# Designing a minibinder for a Chitinophaga DUF2383 domain-containing protein

Target sequence: MRRDYIVEIFEELGKILAAVVLLKKTQPGKALDQINTAFKGTKFGDRAAFDSLSTEAFPDFLEQRQMGYETAEVIVDLLLEEVEIRLAMGDVEPLPALLEKTRLLMDYAVQKETALKIFSLKHDQQSARLKDLSGKII

Starting binder: GLEEEIRITEEAIEETLETIEEIIDYLEMLIRKFKKYKKEGDKENAETYARSTRHNARYLMEPIRLLRIFLEVLAELKSQ

The two are predicted to dock like this:
């Protein structure tokens, strides 16, 4: 039996998110390792490639690679988990850059959803969580 | 320990069920709006709410997937 390769990618991201939820309070380093592995299944290719993109190049990269907005939404959820984990660990140095990329990715997904002329619960929830976490860095 | 892992997993299950309920509540609101505008003959609003209902229904897939995983994890933990 062959599975759709796209379905396999979304199933793998879901398993990663589940692992993060279960690990983040007691084994935050392992949760961060899980988040890093998520990038292997995305158009970023790996976490290092994601990290190396400047914020100036980030929107054009998303458009050029034709990033699916559903994939972008899942990655935003994972990055919001990472921000939460790093805040709890007191590891705040990387967070301004990480939050900016998270916002840019969220804005990309919103742009694609706005073209569909729909109301989206996911956008409202992600936007509220990003705002809440950003306020905790100050 | 094992009891802490069980508690964390049970918490994840409860939070996932709350997420599903929130999505369902939102879908019910969208469906009510669709029915209202369809009955009124407002085709543009009716189509917007129909599209929105279909779009937001897809958001159930992630928490349902998570729930399946967490239930399997819980069953394994309790079998030890």
């Amino acid at each position: 039996m062959r599975r759709d390769y796209i379905v396999e990618i979304f199933e793998e991201l879901g398993k990663i998110l589940a692992a993060v939820v279960l690990l983040k309070k007691t084994q935050p380093g392992k949760a961060l390792d899980q988040i890093n592995t998520a990038f292997k299944g995305t158009k970023f290719g790996d976490r290092a490639a994601f990290d190396s993109l400047s914020t100036e190049a980030f929107p054009d990269f998303l458009e050029q690679r034709q990033m699916g907005y559903e994939t972008a939404e899942v990655i935003v959820d994972l990055l919001l988990e990472e921000v939460e984990i790093r805040l709890a660990m007191g590891d705040v140095e990387p967070l301004p850059a990480l939050l900016e990329k998270t916002r840019l990715l969220m804005d990309y997904a919103v742009q694609k959803e706005t073209a569909l002329k729909i109301f989206s619960l996911k956008h409202d929830q992600q936007s509220a969580r990003l705002k809440d976490l950003s306020g905790k860095i100050i | 320990g094992l009891e802490e892992e069980i508690r964390i997993t049970e918490e994840a299950i409860e939070e996932t069920l709350e997420t599903i309920e929130e999505i369902i509540d939102y879908l019910e609101m969208l469906i009510r709006k669709f029915k209202k505008y369809k009955k009124e003959g407002d085709k543009e609003n009716a189509e917007t709410y129909a599209r929105s209902t279909r779009h937001n229904a897809r958001y159930l897939m992630e928490p349902i997937r998570l729930l399946r995983i967490f239930l399997e994890v819980l069953a394994e933990l309790k079998s030890q």

Every structure and outcome here is computed, with each verdict coming from a prediction rather than an experiment.

## p.Glu4Ser/p.Tyr49Trp/p.Ile69Tyr

Problem: Binder Glu4, Tyr49 and Ile69 rest against target Thr26, Phe119 and Ala18, respectively. What happens when the first shrinks and the others grow?

Solution: Computed binding goes down sharply. Trp49 and Tyr69 keep their partners, but Ser4 loses contact and binder Glu11 loses its salt bridge to target Lys25. No single replacement can be blamed.

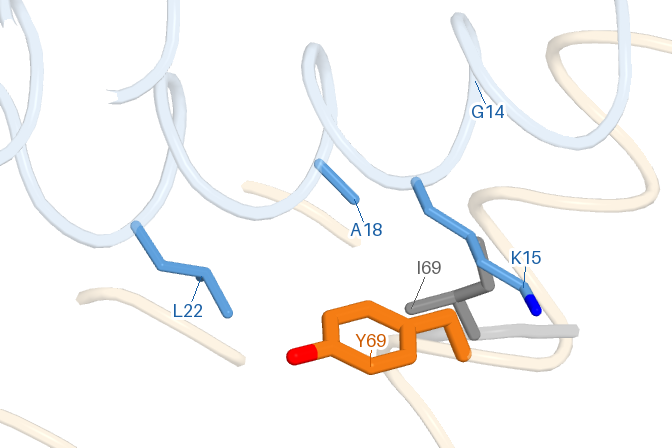
p.Ile69Tyr beside target Gly14, Lys15, Ala18 and Leu22, with the old side chain gray, the new one orange and target residues blue. Each close-up shows one of several predicted models, with close polar atoms joined by dashes; the text counts only contacts that most of the models share.

## p.Glu44Asp

Problem: Binder Glu44 has no lasting target contact. Does a shorter acid matter?

Solution: Predicted binding is essentially unchanged. Asp44 keeps the charge and also stays off the interface.

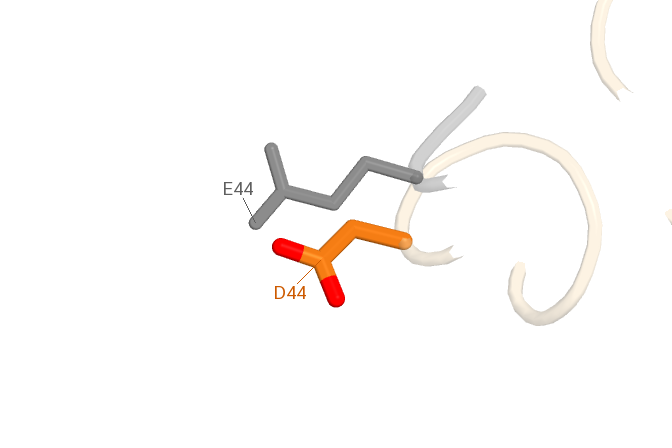
p.Glu44Asp, with no target residue near enough to draw.

## p.Asn56Phe

Problem: Binder Asn56 hydrogen-bonds to the backbone of target Phe119 and Leu121. Can an aromatic ring substitute?

Solution: The replacement is expected to hurt badly. The mutant has no reliable predicted pose, so its contacts are unknown. Phenylalanine's side chain cannot form those hydrogen bonds, a likely cause.

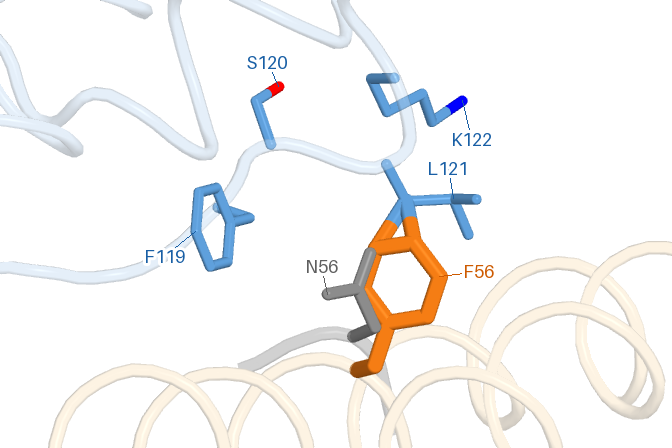
p.Asn56Phe with target Phe119, Ser120, Leu121 and Lys122.

## p.Arg51Trp/p.Ser52Tyr/p.His55Leu

Problem: Binder Arg51 hydrogen-bonds to the backbone of target Leu116 and Lys117, Ser52 to that of target Phe119, and His55 to target Tyr69 and Glu113. Can greasier residues serve?

Solution: The mutant is inferior by the score. Trp51 and Tyr52 lean on target Leu116, while Leu55 makes no stable contact. The new packing probably cannot repay the lost hydrogen bonds.

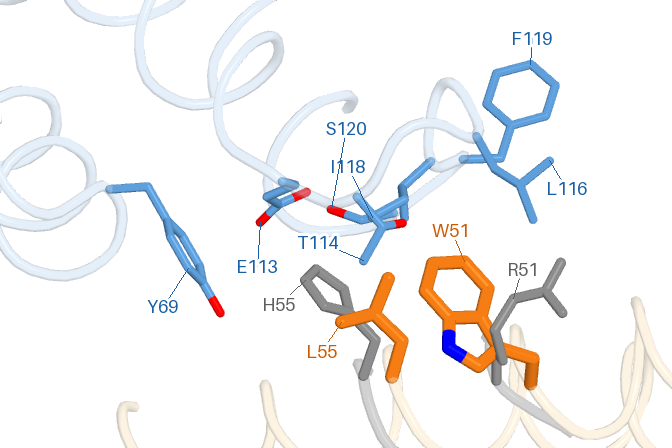
p.His55Leu and p.Arg51Trp with target Tyr69, Glu113, Leu116 and Ile118.

## p.Thr9Val/p.Ile23Leu

Problem: Binder Thr9 grazes target Leu22, and Ile23 grazes target Leu121. What do valine and leucine change?

Solution: Computed binding holds about level. Both now pack against those leucines, but binder Tyr59 loses hydrogen bonds to target Glu113 and Ser120, perhaps offsetting the gain.

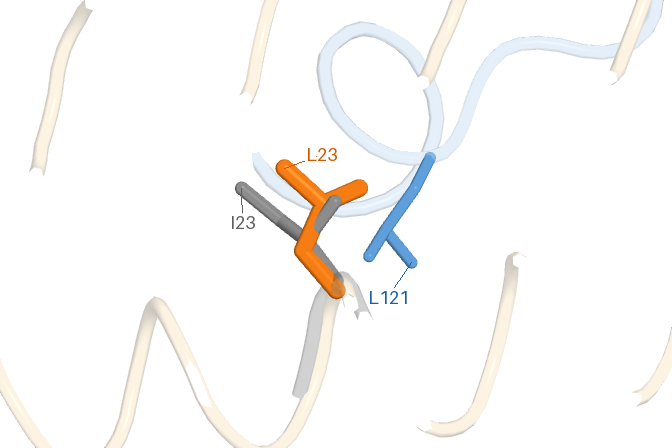
p.Ile23Leu beside target Leu121.

## p.Ile8Lys/p.Thr48Val/p.Arg51His

Problem: Binder Ile8 lies against target Leu22 and Thr48 against target Phe119, while Arg51 bonds to the target's loop backbone. How do these three replacements fare?

Solution: Predicted binding is much weaker. Val48 keeps its partner, His51 meets target Ile118, and Lys8 shifts to target Thr26. Binder Ile69, Phe70 and Val73 lose contacts with target Ala18 or Leu22, suggesting that a charge disturbs this hydrophobic patch, though Lys8 is not tested alone.

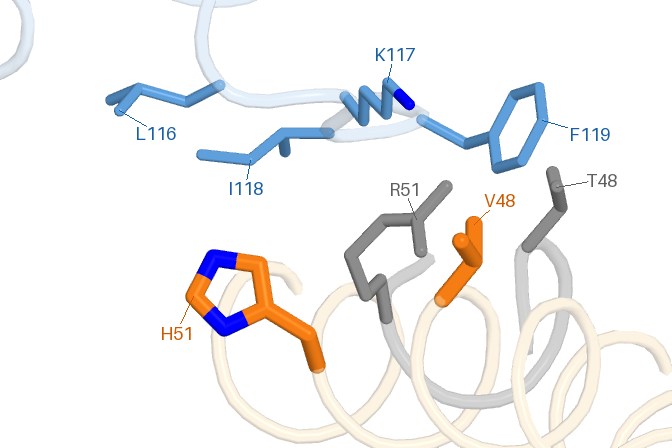
p.Arg51His and p.Thr48Val with target Leu116, Lys117, Ile118 and Phe119.

## p.Glu11Asp

Problem: Binder Glu11 forms a salt bridge with target Lys25. Does its length matter?

Solution: The mutant and parent score about equally. Asp11 loses the bridge, which apparently contributes little.

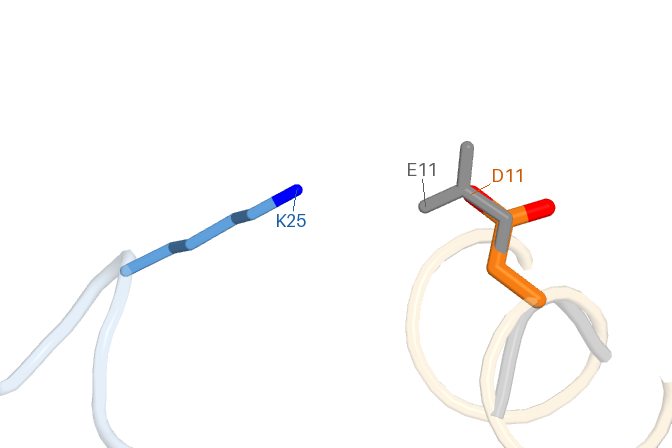
p.Glu11Asp near target Lys25.

## p.Arg51Phe/p.Phe70Gln

Problem: Binder Arg51 bonds to the target loop, and Phe70 covers target Ala18, Val21 and Leu22. What if one gains a ring and the other loses one?

Solution: The pair is computed to be strongly unfavorable. Phe51 sits against target Ile118, Gln70 only brushes target Leu22, and binder Ile8 loses that leucine. Weakened hydrophobic packing is a plausible contributor.

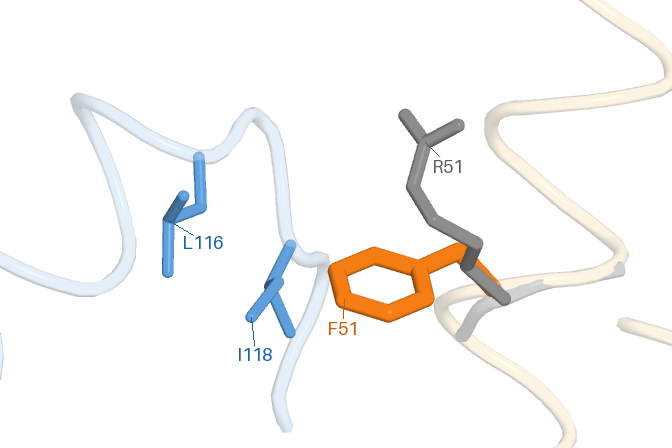
p.Arg51Phe with target Leu116 and Ile118, the old binder overlaid on the new pose.

## p.Ile8Tyr/p.Glu22Met/p.Ser52Trp

Problem: Binder Ile8 touches target Leu22, Glu22 hydrogen-bonds to target Gln125, and Ser52 to the target Phe119 backbone. How do tyrosine, methionine and tryptophan fit?

Solution: Computed binding drops steeply. Tyr8 moves to target Lys25 and Thr26, and Met22 merely packs against target Gln125. Trp52 touches target Ile118 and Phe119 without the hydrogen bond, and its bulk may explain why binder Thr48 and Tyr49 lose that phenylalanine.

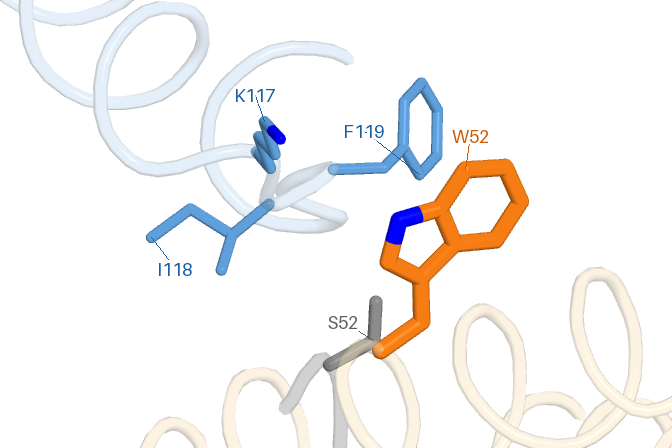
p.Ser52Trp with target Lys117, Ile118 and Phe119.

## p.Glu22Ile/p.Arg54Pro

Problem: Binder Glu22 hydrogen-bonds to target Gln125, while Arg54, in the second helix, has no regular partner. What do isoleucine and proline do?

Solution: Predicted binding is stronger, and this mutant becomes the parent. Ile22 only skims target Leu121 and Gln125, and Pro54 makes no steady contact. The contacts do not explain the gain.

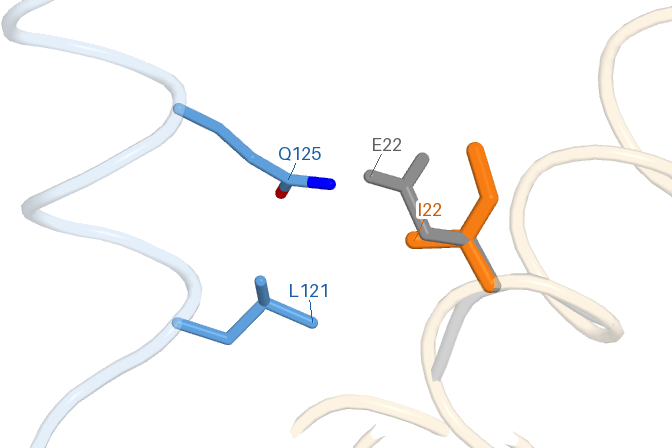
p.Glu22Ile near target Leu121 and Gln125.

## p.Arg51Gln

Problem: Binder Arg51 packs against target Lys117 and bonds to its backbone and that of target Leu116. Can glutamine stand in?

Solution: The replacement is computed to be roughly neutral, and the parent stays. Gln51 only lightly touches the loop, so arginine's bonds seem dispensable. Earlier losses involving this position may owe more to accompanying replacements or to ring shape.

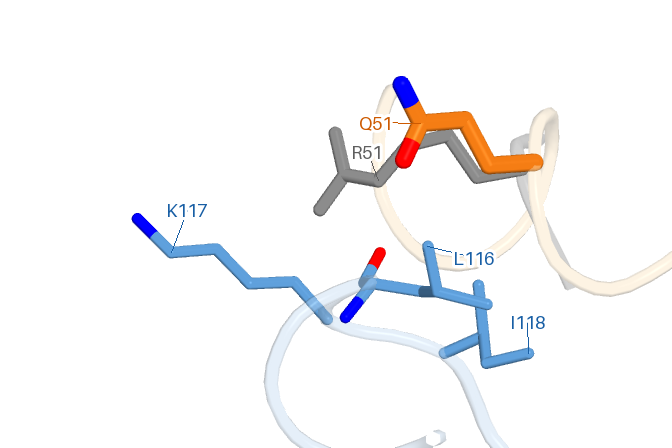
p.Arg51Gln with target Leu116, Lys117 and Ile118.

## p.Asn56Gln/p.Glu62Asp/p.Arg65Leu

Problem: Binder Asn56 bonds to the backbone of target Phe119 and Leu121, Glu62 forms a salt bridge with target Lys122, and Arg65 brushes target Phe10 and Glu11. How does this trio fare?

Solution: It is far inferior by the score. Leu65 packs against target Glu11 and Gly14, but Gln56 keeps only the Phe119 bond and Asp62 loses the bridge. Side-chain length probably matters at one or both polar sites.

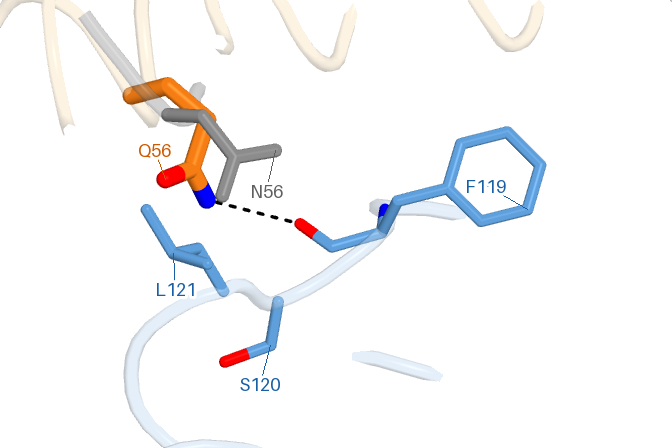
p.Asn56Gln with target Phe119, Ser120 and Leu121.

## p.Ser52Ala

Problem: Binder Ser52 packs against target Phe119 and hydrogen-bonds to its backbone. What is the hydroxyl worth?

Solution: Removing it is expected to hurt greatly. Ala52 retains the packing but not the bond, which points to that bond as an anchor.

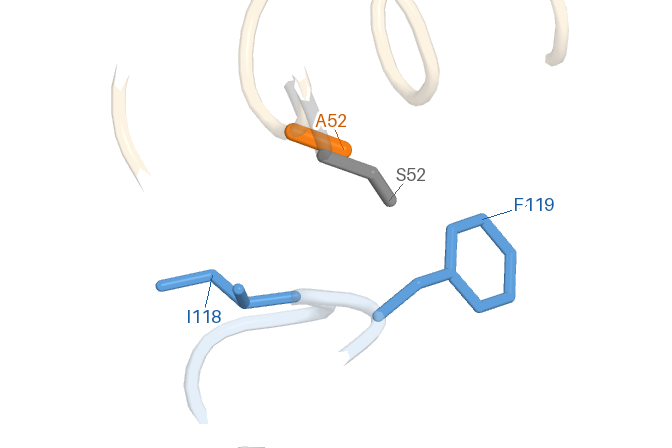
p.Ser52Ala with target Ile118 and Phe119.

## p.Pro63Gln

Problem: Binder Pro63 lies in the second helix without a steady target contact. Does glutamine change anything?

Solution: Computed binding goes up markedly, giving a new parent. Gln63 also stays off the target, but binder His55 gains a hydrogen bond to target Ser120, and Tyr59 leaves target Glu73 and Glu113 for Leu121. Restoring a backbone NH may let the helix settle differently, although Pro54 shows that proline is not always prohibitive.

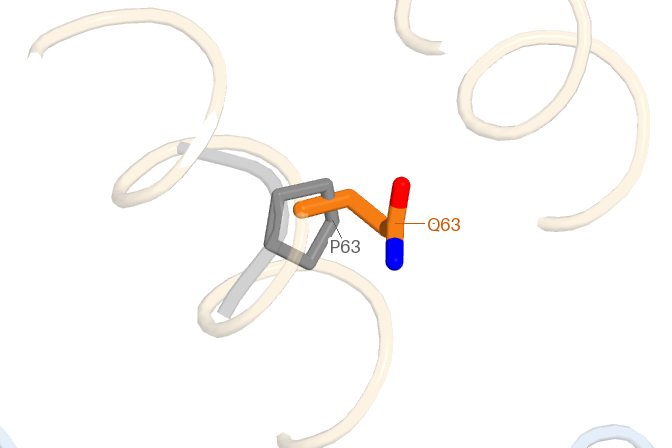
p.Pro63Gln, with no target residue near enough to draw.

## p.Ile22Val/p.Ile69Val

Problem: Binder Ile22 skims target Leu121 and Gln125, while Ile69 contacts target Lys15 and Ala18. What if each loses a carbon?

Solution: Predicted binding barely moves, and the parent is kept. Val22 still skims its neighbors, and Val69 keeps only target Ala18, which apparently suffices.

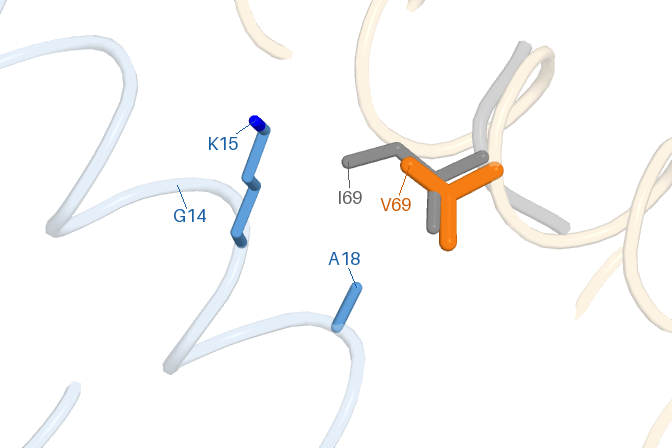
p.Ile69Val with target Gly14, Lys15 and Ala18.

## p.Ile22Gln/p.Thr48Ile/p.Glu72Lys

Problem: Binder Ile22 lightly touches target Leu121 and Gln125, Thr48 rests on target Phe119, and Glu72 has no stable partner. What does replacing all three do?

Solution: The combination is expected to help and becomes the parent. Gln22 hydrogen-bonds to target Gln125, Ile48 packs against target Lys117 and Phe119, and Lys72 stays unpaired. The bond and broader packing may both contribute, but neither is isolated.

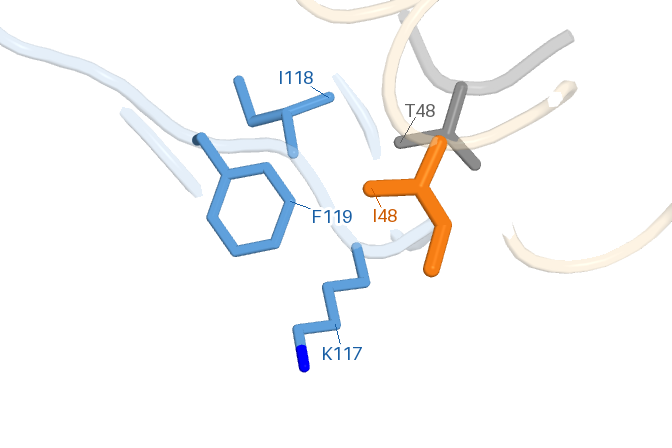
p.Thr48Ile with target Lys117, Ile118 and Phe119.

## p.Tyr26Leu/p.Ser52Asp

Problem: Binder Tyr26 lies against target Leu121, and Ser52 bonds to the target Phe119 backbone. Can leucine and aspartate fill these roles?

Solution: Predicted binding is far weaker, so the parent stands. Leu26 touches target Phe119 and Leu121, and Asp52 keeps a backbone bond, yet binder Ile48 and Tyr49 lose target Phe119. A hydrogen bond alone may not suffice if position 52 is larger and charged, though Leu26 could share the blame.

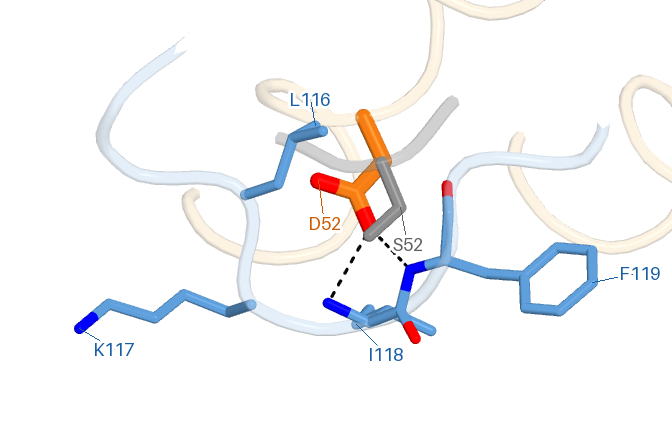
p.Ser52Asp with target Leu116, Lys117, Ile118 and Phe119.

## What this target wants

The best design carries p.Glu22Gln/p.Thr48Ile/p.Arg54Pro/p.Pro63Gln/p.Glu72Lys. Its modelled interface is confident, and its predicted binding is far stronger than the starting binder's.

Final sequence: GLEEEIRITEEAIEETLETIEQIIDYLEMLIRKFKKYKKEGDKENAEIYARSTPHNARYLMEQIRLLRIFLKVLAELKSQ

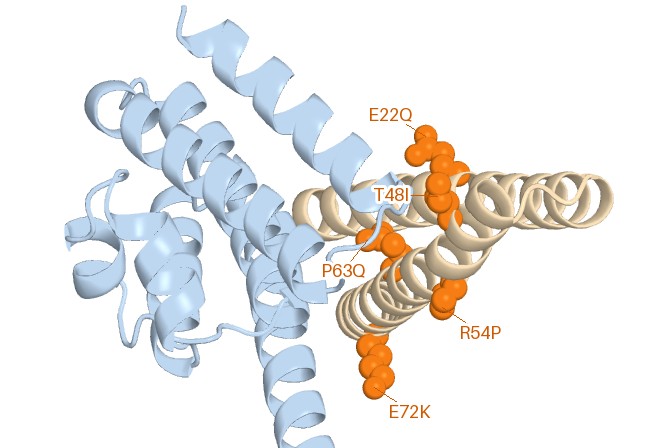
The final complex, target pale blue and binder pale orange, with side chains that differ from the start as orange spheres.

Along the target loop from Leu116 to Ser120 and the adjoining Leu121, the predictions favor small, neutral hydrogen-bonding side chains. Binder Ser52 and Asn56 have the clearest support, since a single replacement at either is very costly. Around them, binder Ile48 and Tyr49 pack against target Phe119, and Tyr26 against target Leu121. Binder His55 bonds to target Glu113 and Ser120, Arg58 pairs with target Glu70, Glu73 and Glu113, and Glu62 with target Lys122.

At target Ala18, Val21 and Leu22, the predictions favor hydrophobic cover from binder Ile8, Ile69, Phe70 and Val73. Away from direct contact, they prefer glutamine to proline at binder position 63, while positions 11, 44 and 51 tolerate the mild replacements tried.

They argue against bulk, charge or a missing hydroxyl at binder position 52, and against a ring or longer amide at 56. On the evidence of combined replacements only, they also disfavor polar side chains at 8 and 70.